The target is a DUF4404 domain-containing protein from Chlorobiaceae.

Target sequence: MEKQKLQELLEELHKELEQTSAVDESTTERLEALKADIGRFVKNEASLEECDEGFQENLRDAVSDFEVQHPKLSMAIQYVLDNLARMGF

Starting minibinder: SPFHNLRPLSLEDPAEGRSSFLEAAARRSGEEREALERAARYVGAYAEYGRDDPSFLRLMLEYLTFLEEEGFIRAEKAREAVESLARRAQ

This is the structural model for those sequences.
């Protein structure tokens, strides 16, 4: 089921974010902000209906931001985005 | 099937794996081209940096499978080659 898969991907992305670190403050702040945002879905503090355009824009920015230095993370984010597109978001 | 025209990938050379998806992308446009270009970057990153990380391989295979199943790309010969290489490395 598409909602169940998206939830699983958000949980996997959150786990990847927890294991990702950066040497510079700017990237660390971006990682922490994204981790908090994704964490809301993992902790059941937000519903999947809250994956609005603003959330998606943040994810698209993150794909670009992490593509070079954190390609596994960037791929995990892109996978979430493409699943959101499949669901009609 | 466009998958039959994709030459087998060797991920022992990162440039070769990436090049196979880029060659496929060059014959496409729009969303399919963009998805193939992304796939090229991720396969290249796996081949260069991710070979020792089973979770990287698993994620990449899941993502490539998803792209093919949803019609974003039609180049799954690269996925088959990556799976074969990963099984031999185990």
């Amino acid at each position: 089921m598409e909602k169940q898969k998206l939830q699983e991907l958000l949980e996997e992305l959150h786990k990847e974010l927890e294991q990702t670190s950066a040497v510079d403050e700017s990237t660390t702040e971006r990682l922490e902000a994204l981790k908090a945002d994704i964490g809301r879905f993992v902790k059941n503090e937000a519903s999947l209906e809250e994956c609005d355009e603003g959330f998606q824009e943040n994810l698209r920015d993150a794909v670009s931001d992490f593509e070079v230095q954190h390609p596994k993370l960037s791929m995990a984010i892109q996978y979430v985005l493409d699943n959101l597109a499949r669901m009609g978001f | 099937s466009p998958f039959h025209n994709l030459r087998p990938l060797s991920l022992e050379d990162p440039a070769e794996g990436r090049s196979s998806f880029l060659e496929a992308a060059a014959r496409r446009s729009g969303e399919e081209r963009e998805a193939l270009e992304r796939a090229a970057r991720y396969v290249g990153a796996y081949a260069e940096y991710g070979r020792d990380d089973p979770s990287f391989l698993r994620l990449m295979l899941e993502y490539l499978t998803f792209l093919e199943e949803e019609g974003f790309i039609r180049a799954e010969k690269a996925r088959e080659a990556v799976e074969s290489l990963a099984r031999r490395a185990q």

All structures and binding effects here are model predictions, and experiments might show something different.

Binder Arg27, in helix 1, has no steady contact with the target. Can I order Arg27→Glu without worrying about a predicted loss of binding? Yes, binding is expected to improve, and this variant becomes the template for further mutations. Glu27 also stays clear of the target, but binder Glu62 gains a salt bridge to target Lys5 and a hydrogen bond to target Tyr79. Any benefit of the charge reversal is probably indirect.

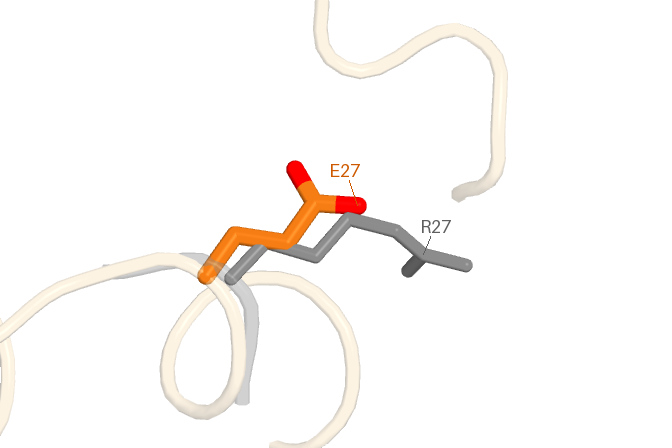
Arg27→Glu, with the old side chain gray and the new one orange; target residues, blue in these close-ups, are too distant to appear. Dashes in these pictures mark polar contacts in a single prediction; a bond that most other predictions lack is treated as absent in the text.

Binder Phe56, in helix 3, rests on target Pro71, Lys72 and Met75, while the binder's loop residue Phe72 touches target Asp82. Would Phe56→Tyr + Phe72→Tyr be considered an affinity-maturing change? No, it erodes predicted affinity. Tyr56 keeps the same partners, but Tyr72 leaves the target and binder Glu62 loses its new polar links. Either added hydroxyl could be responsible.

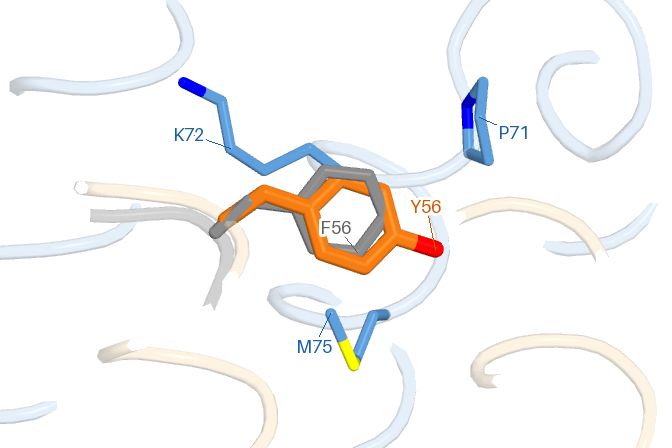
Phe56→Tyr beside target Pro71, Lys72 and Met75.

Binder Met60, in helix 3, lies against target Met75. Does the Met60→Phe variant gain or lose affinity? It loses a great deal of predicted affinity. Phe60 still reaches Met75, but binder Tyr63 no longer does, and binder Tyr42 leaves target Ser74. A rigid ring probably crowds a space that flexible methionine fits.

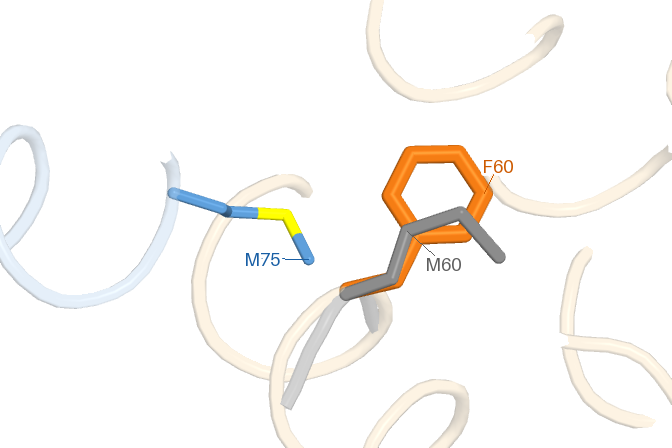
Met60→Phe beside target Met75.

The binder's loop residue Asp53 forms a salt bridge with target Lys72. Is Asp53→Leu safe to order? No, modelled binding drops sharply. Leu53 finds no lasting partner, the binder shifts position, and its Phe66 loses target Arg86. The charge pair likely helps hold the whole binder in register.

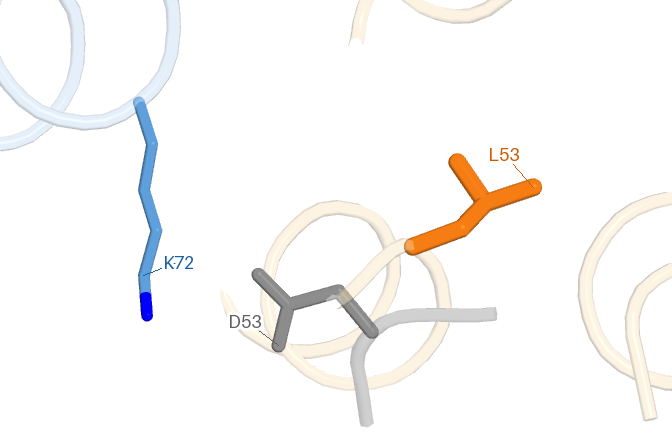
Asp53→Leu near target Lys72.

Binder Arg41, in helix 2, lies against target Glu67 and forms a salt bridge with it; binder Lys77 and Ala78, in helix 4, have no steady target partners. Would Arg41→His + Lys77→Ile + Ala78→Gly count as affinity maturation? Yes, predicted affinity rises, and all three mutations join the template. His41 hydrogen-bonds to the backbone of Glu67, while Ile77 and Gly78 stay off the interface. The salt bridge appears dispensable, though no single mutation can be credited.

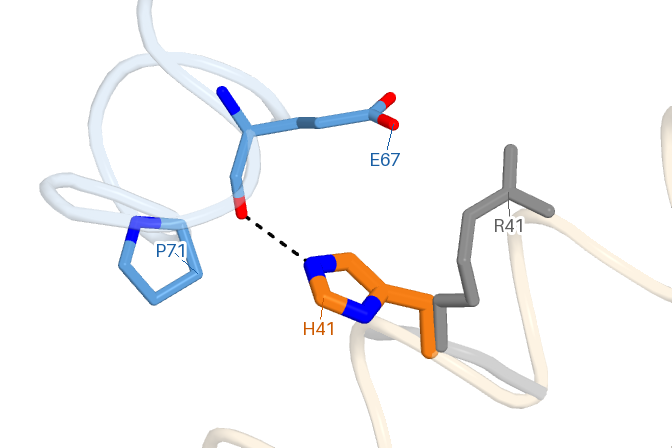
Arg41→His beside target Glu67 and Pro71.

In binder helix 3, Leu59 touches target Met75, Ala76 and Tyr79; Glu62 engages target Lys5 and Tyr79; and Phe66 covers target Tyr79, Asp82, Asn83 and Arg86. Does Leu59→Phe + Glu62→Asp + Phe66→Ile gain or lose affinity? The model predicts a large loss. Phe59 gives up Tyr79 and reaches toward target Glu16 and Lys72, Asp62 loses the polar links, and Ile66 keeps only Tyr79 and Asp82. Binder Tyr63 also loses Tyr79 and Asp82, suggesting that packing around Tyr79 is broadly disturbed.

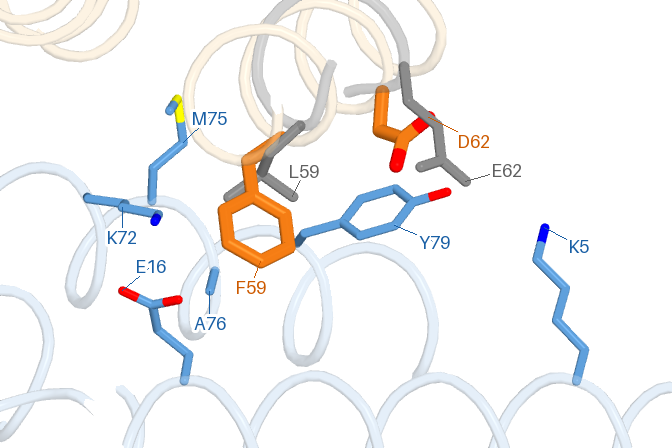
Leu59→Phe and Glu62→Asp with target Lys5, Glu16, Lys72, Met75, Ala76 and Tyr79.

Binder Asp53 pairs with target Lys72, binder Phe56 touches target Lys72 and Met75, and binder Phe66 covers the patch around target Tyr79. Can I order Asp53→Glu + Phe56→Val + Phe66→Leu without concern? No, binding is expected to fall steeply. The model cannot place this binder reliably. Preserving charge and hydrophobicity is apparently insufficient when shapes change and the rings disappear.

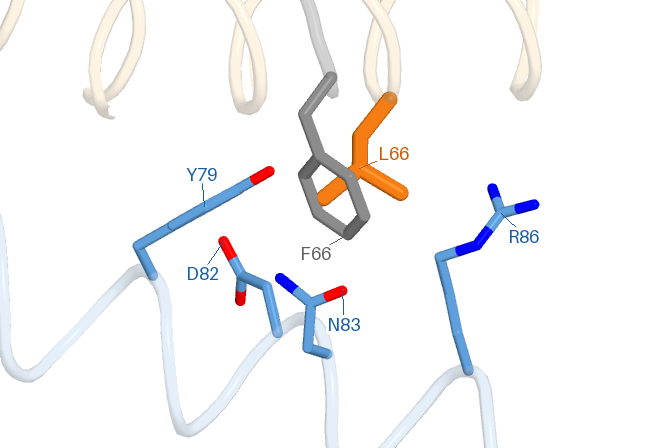
Phe66→Leu with target Tyr79, Asp82, Asn83 and Arg86.

Binder Arg38, in helix 2, leans on target Gln78, and binder Phe66 spans target Tyr79, Asp82, Asn83 and Arg86. Would Arg38→Lys + Phe66→Asn mature affinity? No, computed affinity erodes badly. Lys38 only grazes the target. Asn66 touches Tyr79 and hydrogen-bonds to Arg86, but that bond probably cannot replace a broad aromatic surface, and the lysine may add to the cost.

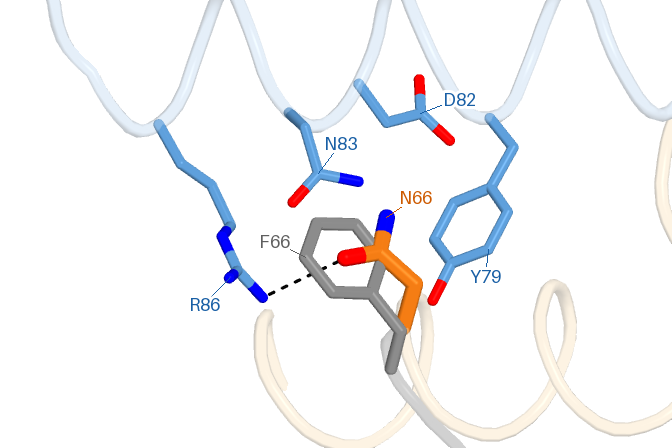
Phe66→Asn with target Tyr79, Asp82, Asn83 and Arg86.

Binder Tyr42, in helix 2, sits on target Ser74 and Met75, and binder Ser55, in helix 3, hydrogen-bonds to target Lys72. Which way does Tyr42→Leu + Ser55→Ala move affinity? Far downward, in the prediction. Leu42 retains only Met75, Ala55 hardly reaches Lys72, and binder His41 loses its backbone bond. Shorter reach and the missing hydroxyls are plausible causes.

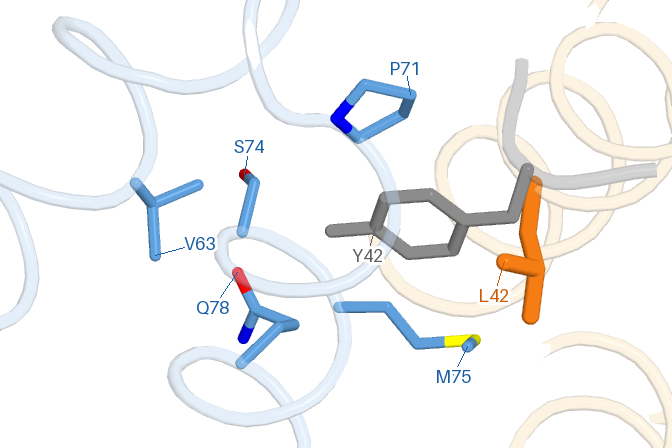
Tyr42→Leu with target Val63, Pro71, Ser74, Met75 and Gln78.

The patch under binder Phe66 includes target Tyr79 and the acidic Asp82. Can I order Phe66→Arg on its own? No, predicted binding drops severely. No dependable arrangement of the complex emerges. This lone mutation suggests that the ring matters in itself; arginine would also bring positive charge close to target Arg86.

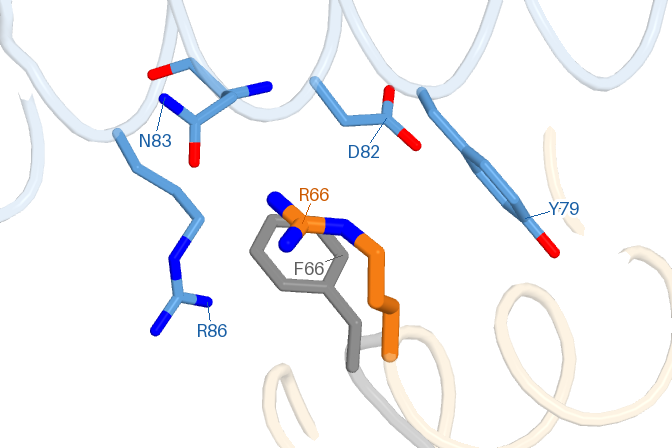
Phe66→Arg with target Tyr79, Asp82, Asn83 and Arg86.

Binder Leu59 and Phe66 both touch target Tyr79, and binder Phe72 rests on target Asp82 and Ala85. Is Leu59→Ser + Phe66→Leu + Phe72→Ile an affinity-maturing change? No, it is predicted to erode affinity heavily. The binder's position becomes uncertain, probably because so much nonpolar surface is removed together.

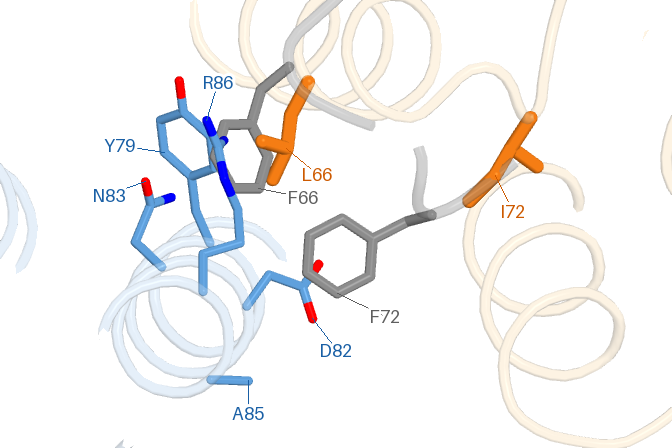
Phe66→Leu and Phe72→Ile with target Tyr79, Asp82, Asn83, Ala85 and Arg86.

Binder Arg38 touches target Gln78. In binder helix 3, Tyr63 lies on target Met75, Tyr79 and Asp82, hydrogen-bonding to the last, and Glu70 forms a salt bridge with target Arg86. Does Arg38→Met + Tyr63→Leu + Glu70→Gly gain or lose affinity? It loses much of its modelled affinity. Met38 keeps Gln78, but Leu63 trades Asp82 for Gln78, Gly70 loses contact, and several helix 2 contacts vanish. Lost polar anchors may contribute, as may glycine's tendency to loosen helices.

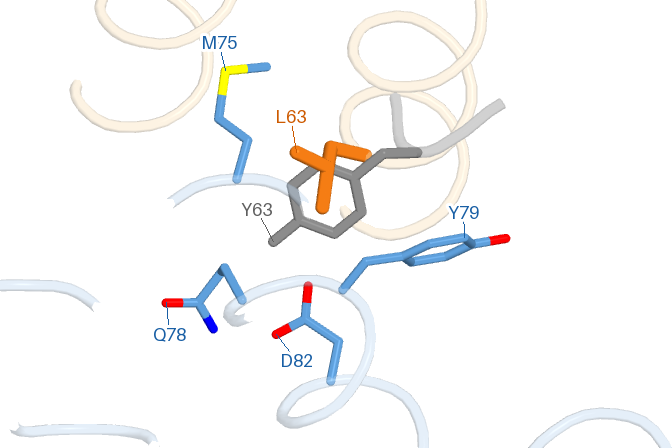
Tyr63→Leu with target Met75, Gln78, Tyr79 and Asp82.

Binder Glu62 makes polar links to target Lys5 and Tyr79, binder Tyr63 bonds to target Asp82, and binder Leu67, also in helix 3, just brushes Asp82. Could I order Glu62→Ser + Tyr63→Met + Leu67→Met and expect binding to hold? No, a large drop is predicted. Ser62 and Met63 still touch Tyr79, but their polar links are gone, and Met67 and binder Phe72 both miss Asp82. Nonpolar contact alone seems insufficient here.

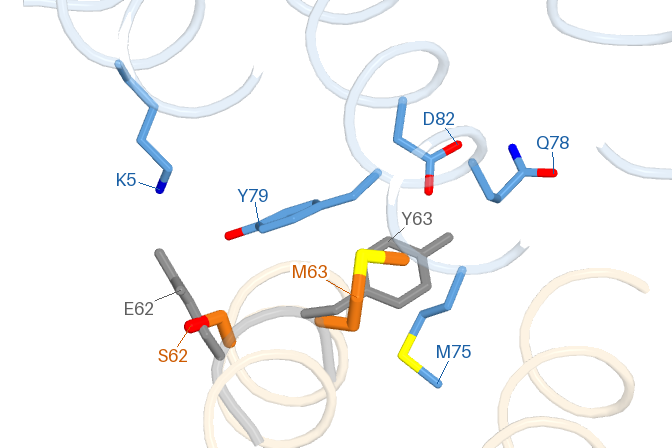
Tyr63→Met and Glu62→Ser with target Lys5, Met75, Gln78, Tyr79 and Asp82.

Binder Leu59 nestles among target Met75, Ala76 and Tyr79. Would Leu59→Phe by itself mature affinity? No, predicted affinity falls markedly. Phe59 abandons those partners for target Glu12, Glu16 and Lys72. The ring appears too large for the hollow beside Ala76 and ends up among charged side chains.

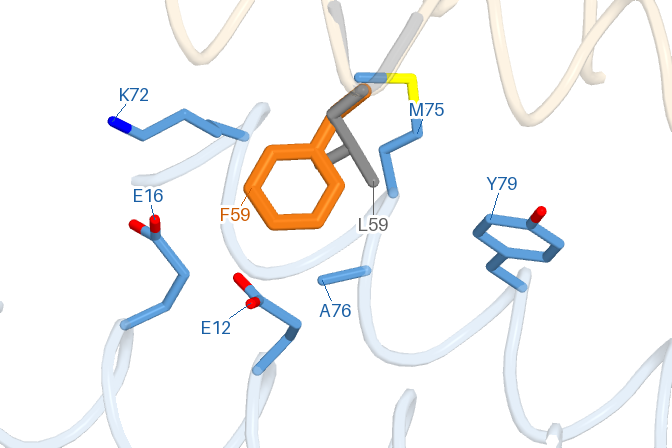
Leu59→Phe with target Glu12, Glu16, Lys72, Met75, Ala76 and Tyr79.

Binder Leu67 skims target Asp82, and binder Glu70 pairs with target Arg86. Does the Leu67→Met + Glu70→Arg variant gain or lose affinity? A heavy loss is computed. Arg70 still touches Arg86, but like charges replace the salt bridge. Met67 and binder Phe72 both leave Asp82, so repulsion and altered packing are both possible causes.

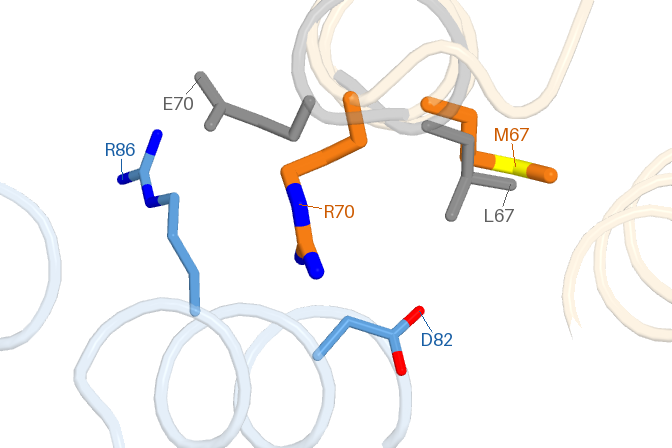
Glu70→Arg and Leu67→Met near target Asp82 and Arg86.

Binder Ser55 hydrogen-bonds to target Lys72, and binder Phe66 stretches from target Tyr79 to Arg86. Is Ser55→Glu + Phe66→Asp safe to order? No, binding is expected to weaken greatly. Asp66 forms salt bridges with target Lys5 and Arg86, and Glu55 forms one with target Lys15, yet Glu55 also approaches the target's acidic Glu12 and Glu16. Repulsion and the missing ring probably outweigh the new pairs.

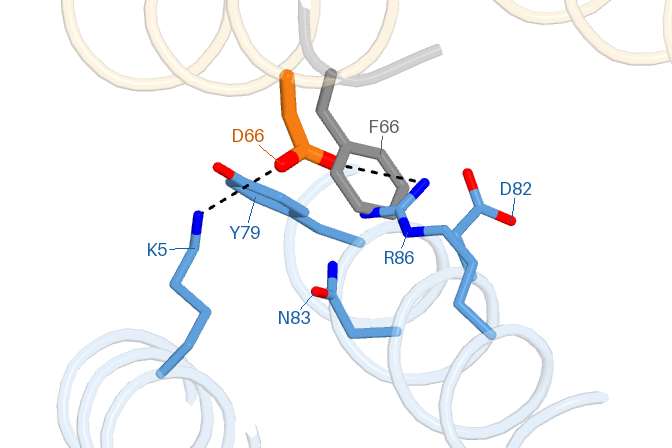
Phe66→Asp with target Lys5, Tyr79, Asp82, Asn83 and Arg86.

Binder Met60 touches target Met75, while binder Glu68, further along helix 3, has no steady target contact. Would Met60→Leu + Glu68→Val be considered affinity-maturing? Yes, it matures predicted affinity, and both mutations enter the template. Leu60 keeps Met75, and Val68 stays off the target. Binder Glu31 takes over the salt bridge to target Arg86 from Glu70, binder Arg38 pairs with target Asp82, and binder Tyr42 bonds to the backbone of target Ser74. Leucine may fit where phenylalanine crowded, but valine could also contribute.

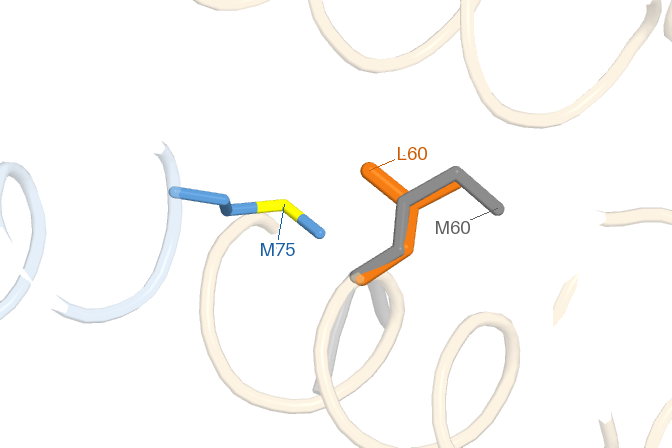
Met60→Leu beside target Met75.

In binder helix 3, Arg58 has no lasting target partner, Leu60 touches target Met75, and Glu70 meets target Arg86 through packing and a backbone hydrogen bond. Does Arg58→Gln + Leu60→Val + Glu70→Leu gain or lose affinity? It loses substantially in the model. Val60 and Leu70 keep their partners, but the bond to Arg86 disappears, as do the hydrogen bonds of binder His41 and Tyr42. Valine, shorter and less suited to a helix, may support the interface poorly, though its effect is not isolated.

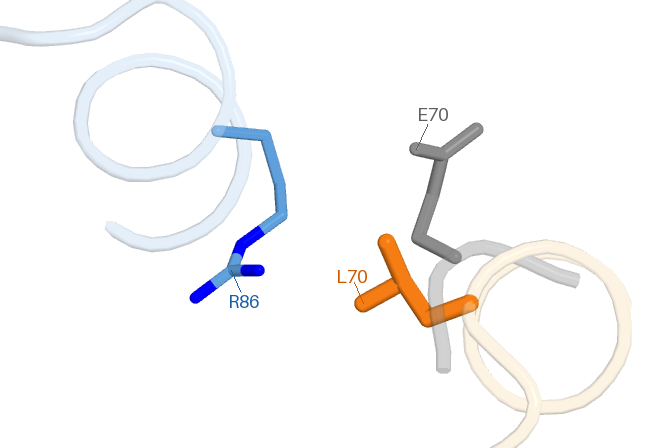
Glu70→Leu beside target Arg86.

Binder Tyr42 hydrogen-bonds to target Ser74 and lies on Ser74, Met75 and Gln78; binder Glu62 now only packs against target Tyr79; and binder Glu70 holds target Arg86. Can I order Tyr42→Arg + Glu62→Lys + Glu70→Ala without a predicted loss? Yes, binding should hold about steady in the model, although the template stays unchanged. Arg42 still bonds to Ser74 and touches Met75, Lys62 rests on Tyr79, and Ala70 keeps the backbone bond to Arg86. Preserving these interactions may explain the tolerance, even as binder His41 and Ala45 lose contact.

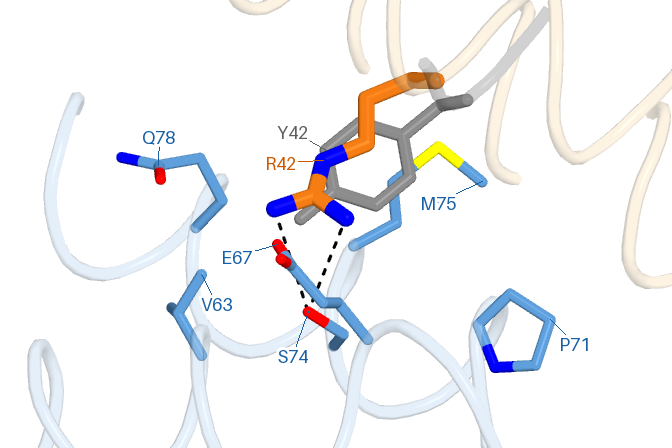
Tyr42→Arg with target Val63, Glu67, Pro71, Ser74, Met75 and Gln78.

The best design carries Arg27→Glu + Arg41→His + Met60→Leu + Glu68→Val + Lys77→Ile + Ala78→Gly. It is predicted to bind far better than the start, with a confidently modelled interface.

Final sequence: SPFHNLRPLSLEDPAEGRSSFLEAAAERSGEEREALERAAHYVGAYAEYGRDDPSFLRLLLEYLTFLVEEGFIRAEIGREAVESLARRAQ

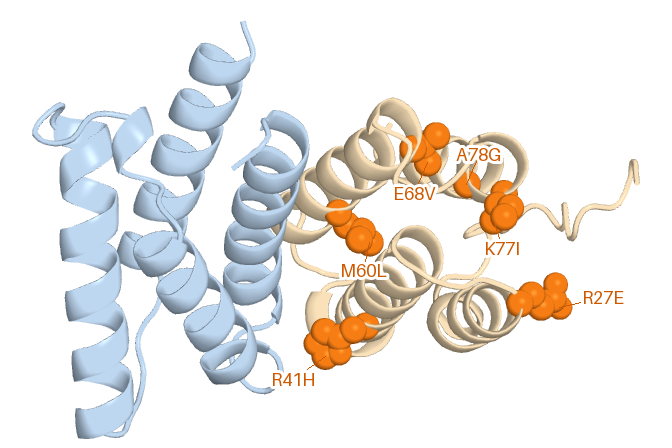
The final complex, with the target pale blue, the binder pale orange and side chains that differ from the start as orange spheres.

The predictions favor a binder whose helix 3 fits closely over target Met75, Ala76 and Tyr79. On the binder, that means leucine at 59 and 60, phenylalanine at 56 and 66, and Tyr63 reaching target Asp82 with its hydroxyl. Single mutations directly support Leu59, Phe66 and the Asp53 salt bridge to target Lys72; the other preferences rest on combined mutations.

Around this core, the favored binder has Ser55 bonding to target Lys72, His41 to the backbone of target Glu67, and a long hydrogen-bonding side chain at 42 for target Ser74. Its Arg38 and Glu31 complement target Asp82 and Arg86, and its Phe72 rests on that same pair. Binder positions 62 and 70 appear more tolerant in this setting. The predictions argue against phenylalanine at 59 or 60, removing the charge at 53, and trading the ring at 66 for a smaller or charged side chain, even one that makes new salt bridges.